The starting design is a 78-residue minibinder of three helices, set against a glycosyltransferase from Bacillota. Every structure and binding outcome here is a computational prediction, and none comes from an assay.

Target: MIFVTVGTHEQQFNRLLEKIDILKEQGVITEEVIAQIGYSDYQPRTFKYEKLLSFIEMNNYAAEADLIITHGGPASIFLAYSHNKIPVVVPRQKKYDEHIDNHQLIFAKRLANENKIILVEEIDELKSLLSNKDNLHDKYKSKGESNKVAFVERFEKEISSLIKS

Starting design: MKEKIKKFRKNAKKFIIEFLFGEEEVDEDIEGFVKEFQKFYDKMAIEQLKKALKTLDGEEKEKAKEAIKELEEVVKEM

Here is the predicted structure of the unmutated complex.
Amino acid sequence: MIFVTVGTHEQQFNRLLEKIDILKEQGVITEEVIAQIGYSDYQPRTFKYEKLLSFIEMNNYAAEADLIITHGGPASIFLAYSHNKIPVVVPRQKKYDEHIDNHQLIFAKRLANENKIILVEEIDELKSLLSNKDNLHDKYKSKGESNKVAFVERFEKEISSLIKS
Amino acid sequence: MKEKIKKFRKNAKKFIIEFLFGEEEVDEDIEGFVKEFQKFYDKMAIEQLKKALKTLDGEEKEKAKEAIKELEEVVKEM
Repeated sequence: MIFVTVGTHEQQFNRLLEKIDILKEQGVITEEVIAQIGYSDYQPRTFKYEKLLSFIEMNNYAAEADLIITHGGPASIFLAYSHNKIPVVVPRQKKYDEHIDNHQLIFAKRLANENKIILVEEIDELKSLLSNKDNLHDKYKSKGESNKVAFVERFEKEISSLIKS
Repeated sequence: MKEKIKKFRKNAKKFIIEFLFGEEEVDEDIEGFVKEFQKFYDKMAIEQLKKALKTLDGEEKEKAKEAIKELEEVVKEM
């Protein structure tokens, strides 16, 4: 299952949602797709979607997913990491009227340079990327594993400190 | 409990900065990002504590309830 998120920002992010439909129709994506589409007007034809999801629902889908594709919001990136996954990030861009600035694009480029996310800046790159999913996991596996373990261990330790003497 | 939550959030912020940037550099482009991570971290803590309530008893259960209340107030403020 592939989990797709576009955030809850009011600007449209149809660029991603339309491409996912096309890739499903072409058979490039053969897995089930579940998407949080926010306020985007595009209505997917080939996959299940909801406008908004609760934090619990987001967590459950992220845990179940084999791949997470996100708009690049900070919460979505950490959500993937909290479930031991390196996300594919298609950042919202000002030039596509997807955001009022390039905050998410700039941050995504930083993280990609450190192999913490897989950046897809131009949507046409998504087809070749998803056709070779095994290469994605191999390239980022060792660095991503260390980052994921450190995050989870630290979080659990801090939670325990709140309820122990 | 308020002092424990303050320390929890301070440690979380420090970890978030270290995890994302490694060099503790925070500028205008990433300040909003750090704030969003803190809010996410607080919400994850609330959910983990709520799940723990199902199996906790005694003093630990009461501390979990108190921690949830304090964290929810903090998240509401953000």

The binder's first helix lays Phe8, Phe15 and Phe19 along a largely helical stretch of the target running from Asn147 to Leu162. Its second helix meets the target's Phe55, Pro74, Ala75, Phe78, Phe107 and Phe155, and its third reaches the target's C-terminal end. Salt bridges join binder Asp27 to target Arg110 and binder Glu60 to target Lys164. Each candidate is a mutation of the incumbent, the best binder so far, and is compared with it.

Q: Does Leu20Pro damage the interface?

A: No, predicted binding holds. In the first helix, Leu20 rests on the target's Phe107, and its backbone hydrogen-bonds to target Lys116. Proline loses that bond but keeps Phe107 and adds target Leu111. Elsewhere, binder Glu18 gains a salt bridge to target Arg154 while Glu60 loses its own. The changes may cancel, and the starting design remains the incumbent.

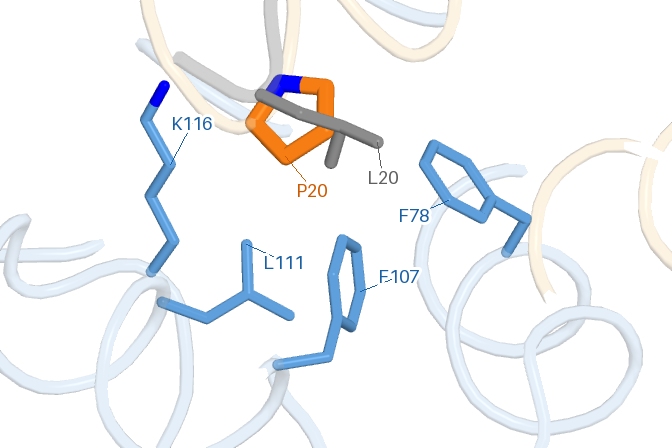
Leu20Pro, with the old side chain in gray, the new one in orange, and target residues including Phe107, Leu111 and Lys116 in blue. Throughout, dashed lines are the polar contacts of just the one model drawn; the text counts only contacts that most of the models share.

Q: Does Phe19Leu improve binding?

A: No, it is predicted to be neither better nor worse. The first-helix ring lies against the target's Phe78, Tyr81 and Asn147. Leucine instead meets target Phe151 and makes a backbone hydrogen bond to target Lys116. A smaller hydrophobic residue apparently finds adequate substitutes, but Phe19 stays.

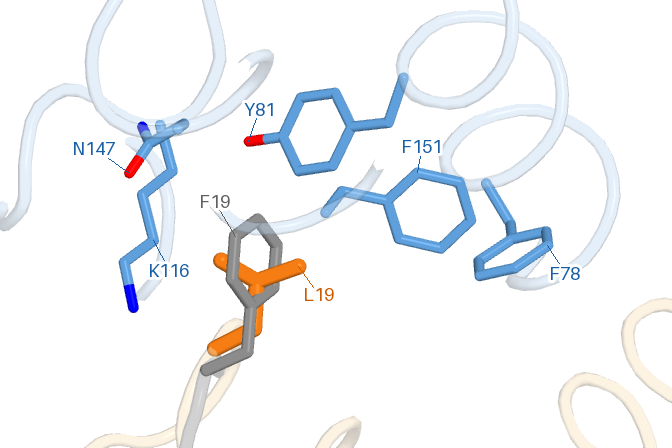
Phe19Leu with target Phe78, Tyr81, Lys116, Asn147 and Phe151.

Q: Is Phe37Leu likely to strengthen binding?

A: No, it is probably neutral. This second-helix position keeps the target's Pro74 and trades target Phe78 for Ala75. A few contacts lapse elsewhere, including binder Asp27's salt bridge, yet leucine seems to cover this nonpolar patch well enough. The incumbent is unchanged.

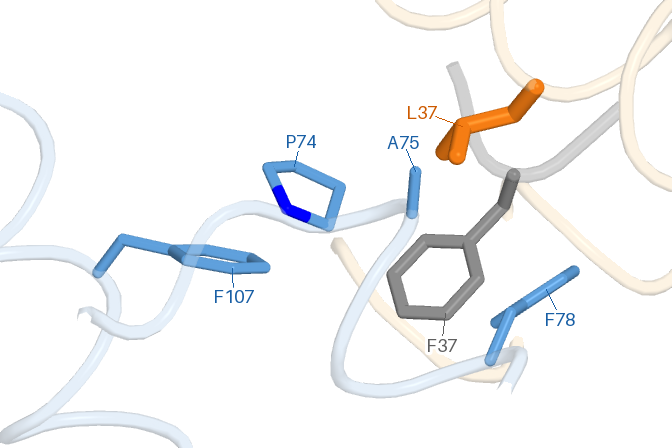
Phe37Leu with target Pro74, Ala75, Phe78 and Phe107.

Q: Would skipping Lys4Gly mean missing a better binder?

A: No, predicted binding declines, so Lys4 stays. Near the start of the first helix, lysine leans on the target's Leu162 and hydrogen-bonds to the backbone of target Lys164. Glycine only grazes Leu162, and the salt bridges of binder Asp27 and Glu60 disappear too. Losing the side chain probably frees this end of the binder, and glycine also tends to destabilize helices.

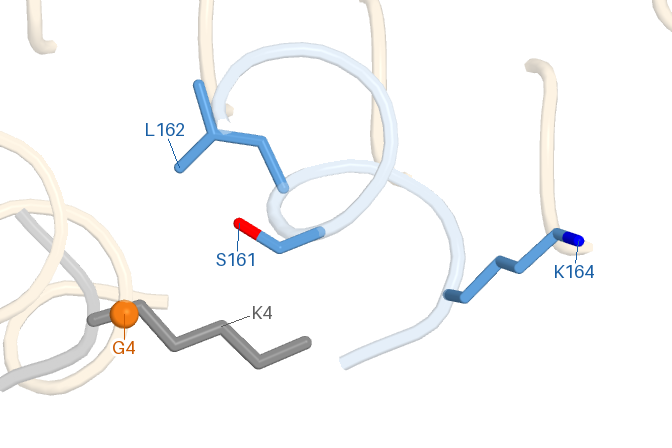
Lys4Gly with target Ser161, Leu162 and Lys164.

Q: Would you expect Glu60Lys to loosen the binder's hold?

A: No, the modelled hold is about the same. Reversing this third-helix charge breaks the salt bridge to target Lys164 and leaves only a faint touch on target Ile163. Binder Lys63, however, gains a hydrogen bond to the backbone of that same Lys164, and the second helix exchanges some contacts. The bridge looks dispensable, though the mutation is not adopted.

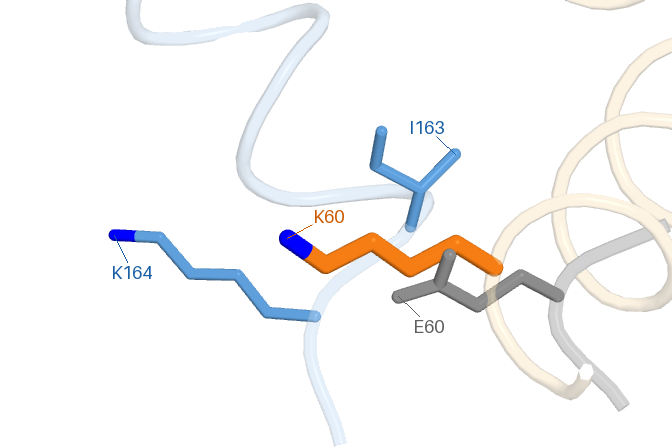
Glu60Lys with target Ile163 and Lys164.

Q: What would you expect from Glu59His?

A: Expect roughly unchanged binding. Glutamate and histidine alike merely brush the target's Ser165 from the third helix, so there is probably little to win or lose here. The starting design remains the incumbent.

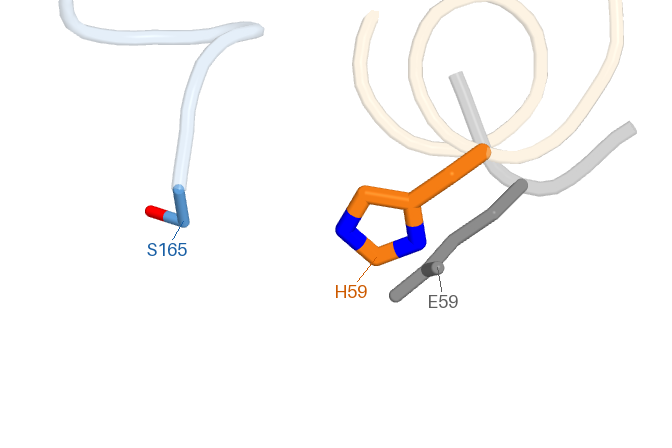
Glu59His with target Ser165.

Q: Does Ala64Trp harm the interface?

A: Yes, predicted binding suffers, and the candidate is set aside. This third-helix alanine hardly reaches the target's Ile163, whereas tryptophan presses against it. But binder Asn11 loses its hydrogen bond to target Glu158, and binder Phe19 and Met44 lose target Phe78 and Phe151, respectively. The bulky ring may gain its contact by shifting the rest of the binder.

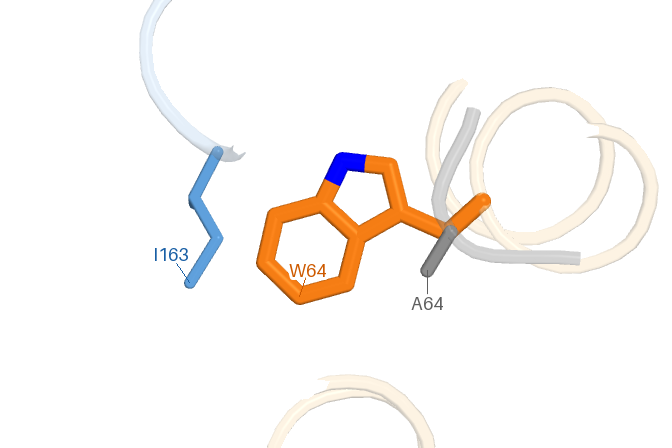
Ala64Trp with target Ile163, the old binder laid onto the new pose.

Q: Does Phe40Ala represent an improvement?

A: Yes, a predicted improvement, and it becomes the incumbent. In the second helix, Phe40 contacts the target's Ala75. Alanine keeps that contact and adds target Phe78, which binder Tyr41 and Met44 now reach as well, while binder Phe37 gains target Ile77. The first helix gives up some packing, including Leu20 on target Phe107. The likely explanation is that the large ring holds the second helix off the surface, and a methyl group lets it settle.

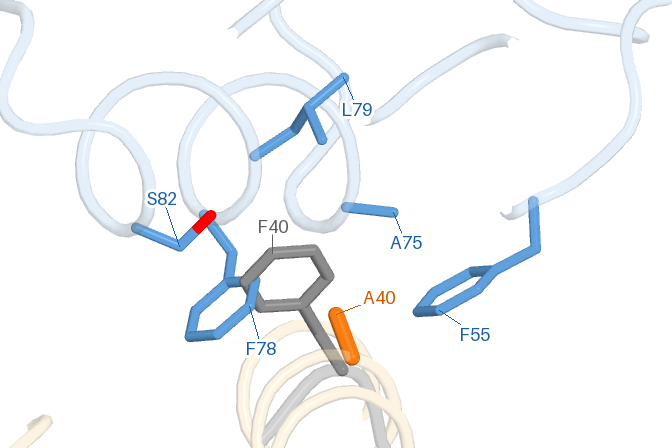
Phe40Ala with target Phe55, Ala75, Phe78, Leu79 and Ser82.

Q: Is Leu20Ile likely to strengthen binding?

A: No, it probably weakens it, so Leu20 stays. Leucine now rests on the target's Leu111, and isoleucine adds target Phe107. Yet binder Phe37 loses target Ile77 and Phe151, and binder Ala45 loses target Ile159. Proline touches the same pair at no predicted cost in the starting design, so the local contacts do not explain this result. The disturbed second helix may matter more.

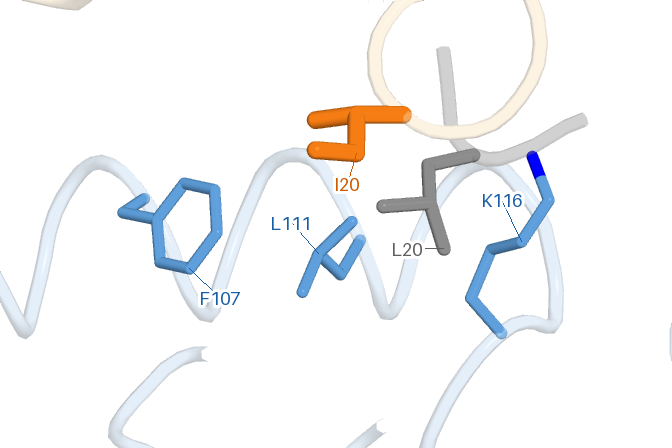
Leu20Ile with target Phe107, Leu111 and Lys116.

Q: Would skipping Met44Gln mean missing a better binder?

A: Yes, it is predicted to bind better, and the incumbent now carries Phe40Ala + Met44Gln. The second-helix methionine lies among the target's Phe55, Phe78 and Phe155. Glutamine, of similar length, keeps Phe78 and Phe155 and exchanges Phe55 for a hydrogen bond to target Asn59. Its amide seems to suit a spot where aromatic surface meets a polar partner, even though binder Lys63 loses a hydrogen bond to target Ser165.

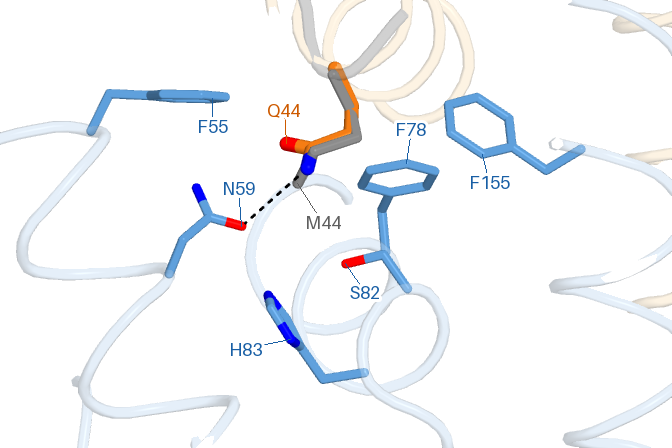
Met44Gln with target residues including Phe55, Asn59, Phe78 and Phe155.

Q: Would you expect Phe15Asn to loosen the hold?

A: Yes, the modelled hold loosens, and Phe15 is retained. From the first helix, its ring spans the target's Phe151 and Arg154, while asparagine reaches only Arg154. Binder Ile16 picks up Phe151 and binder Asn11 bonds to target Glu158, but these apparently cannot replace a broad hydrophobic face.

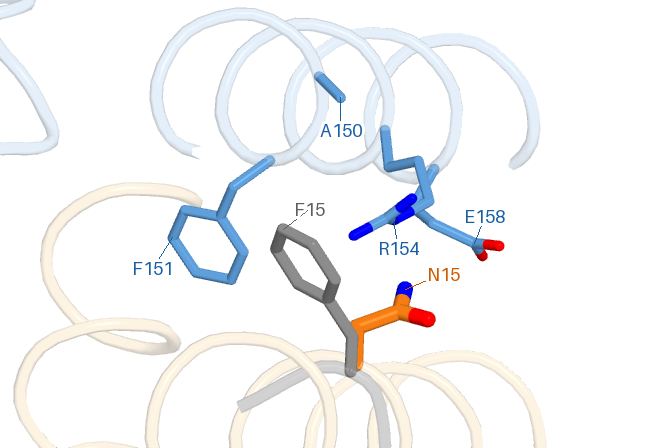
Phe15Asn with target Ala150, Phe151, Arg154 and Glu158.

Q: What would you expect from Ala64Trp in the present incumbent?

A: Expect weaker binding, so alanine stays. Tryptophan again turns a glancing touch on the target's Ile163 into real packing, but this time binder Leu56 and Lys63 both lose that residue. The ring seems to crowd out its neighbors.

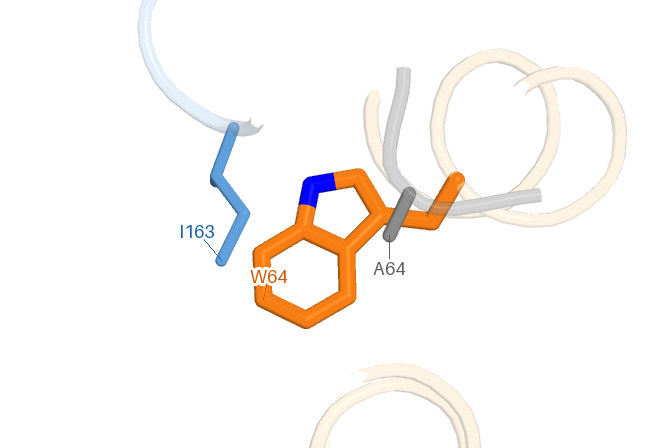
Ala64Trp with target Ile163.

Q: Does Lys63Asn damage the interface?

A: No, binding likely holds. Asparagine preserves this third-helix contact with the target's Ile163 and adds a hydrogen bond to its backbone, while binder Leu49 and Glu60 also reach Ile163. The added contacts bring no clear predicted gain, and the incumbent keeps Lys63.

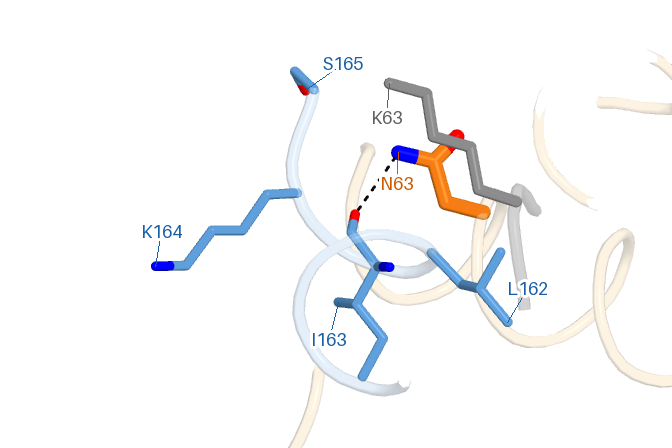
Lys63Asn with target Leu162, Ile163, Lys164 and Ser165.

Q: Does Ile5Val improve binding?

A: No, predicted binding is much the same, and Ile5 stays. One carbon shorter, valine nearly loses this first-helix contact with the target's Leu162, while binder Tyr41 gains target Phe151. Other binder residues, including Phe8, still cover Leu162, which may be why the trim is tolerated.

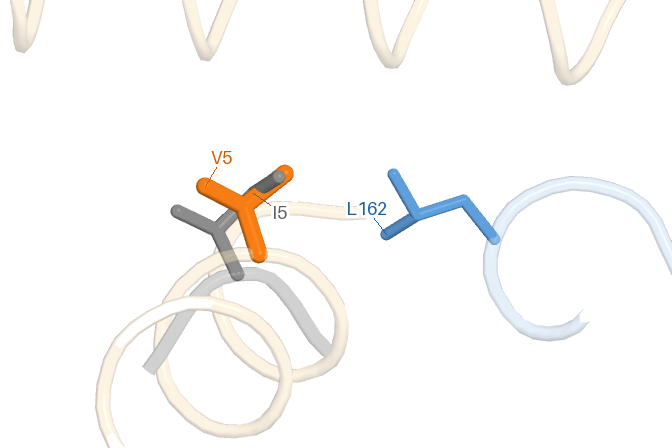
Ile5Val with target Leu162.

Q: Is Phe8Ser likely to strengthen binding?

A: No, it probably weakens it, and the incumbent stands. The first-helix ring lies across the target's Glu158, Ile159 and Leu162. Serine offers only a hydrogen bond to Glu158. With no other contacts changing, the lost hydrophobic packing is the likely cause.

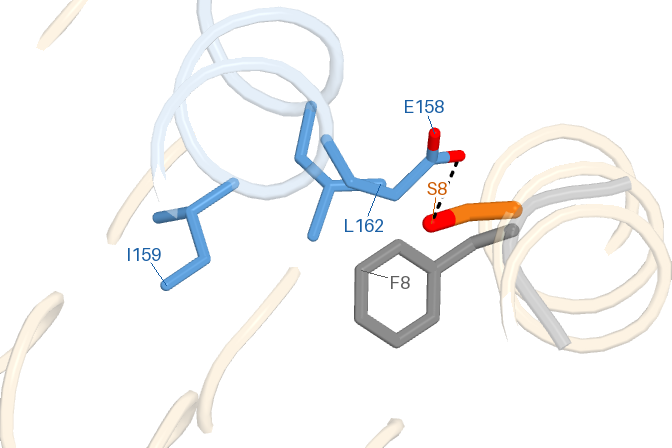
Phe8Ser with target Glu158, Ile159 and Leu162.

Q: Would skipping Phe33Ile mean missing a better binder?

A: No, predicted binding falls, so Phe33 stays. This second-helix ring touches the target's Pro74, Ile77, Phe107 and Leu111, whereas isoleucine reaches only Pro74 and Phe107. Contacts shift elsewhere too, with binder Glu18 gaining a salt bridge and Asp27 losing one. Isoleucine is hydrophobic but seems too small to span the patch.

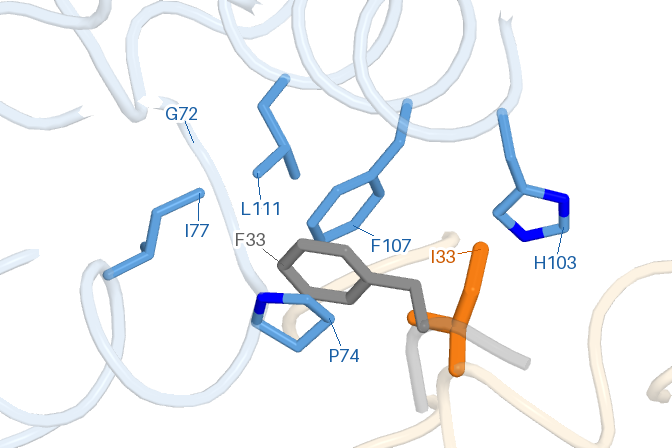
Phe33Ile with target residues including Pro74, Ile77, Phe107 and Leu111.

Q: Would you expect Ala64Glu to loosen the hold?

A: Yes, the modelled hold loosens, and the mutation is left out. Glutamate packs against the target's Ile163 where alanine only skims it, but binder Leu56 loses Ile163 and binder Ala67 loses target Leu162. Since tryptophan also fares worse here, size is a likelier shared cause than charge.

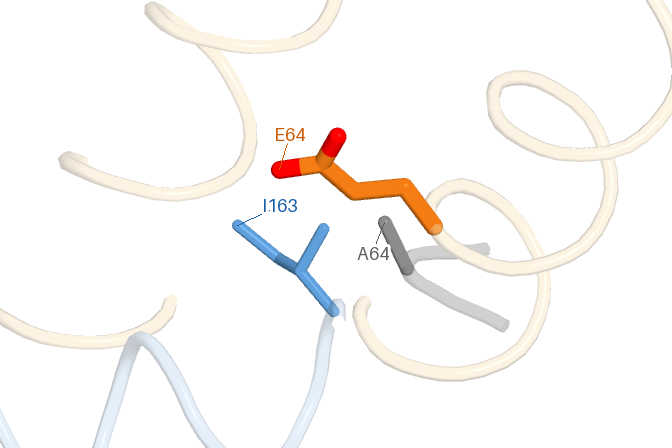
Ala64Glu with target Ile163.

The best design overall is Phe40Ala + Met44Gln. Its predicted binding is far better than the starting design's, and its interface is modelled with confidence.

Final design: MKEKIKKFRKNAKKFIIEFLFGEEEVDEDIEGFVKEFQKAYDKQAIEQLKKALKTLDGEEKEKAKEAIKELEEVVKEM

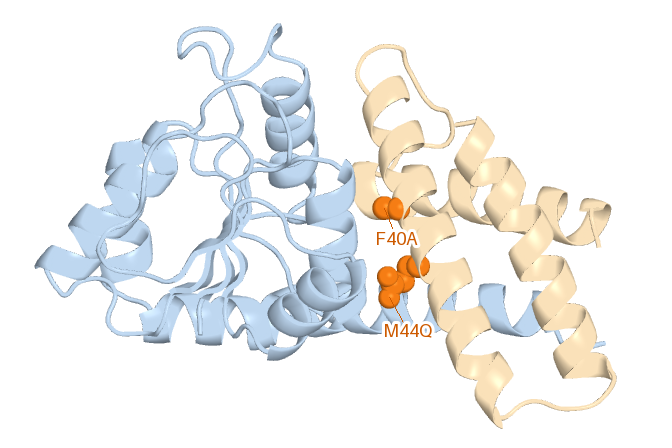
The final complex, with the target in pale blue, the binder in pale orange, and the side chains that differ from the start as orange spheres.

The predictions favor a binder that covers this target's hydrophobic patches with large aromatic side chains: Phe8 over target Ile159 and Leu162, Phe15 over target Phe151 and Arg154, and Phe33 over target Pro74, Ile77, Phe107 and Leu111. In the second helix they favor a small residue at binder position 40, facing target Ala75 and Phe78, and alongside it a glutamine at 44 that can hydrogen-bond to target Asn59. Near the target's C-terminal end, they favor keeping the binder's Lys4 and its small Ala64.

Binder positions 5, 19, 37, 59, 60 and 63 each tolerate the substitution tried, without predicted gain. The changes to avoid are small polar residues at binder positions 8 and 15, glycine at 4, isoleucine at 20 or 33, and larger side chains at 64. A new contact is worth judging by what happens around it, since several candidates gain one locally, lose others nearby, and are predicted to bind less well.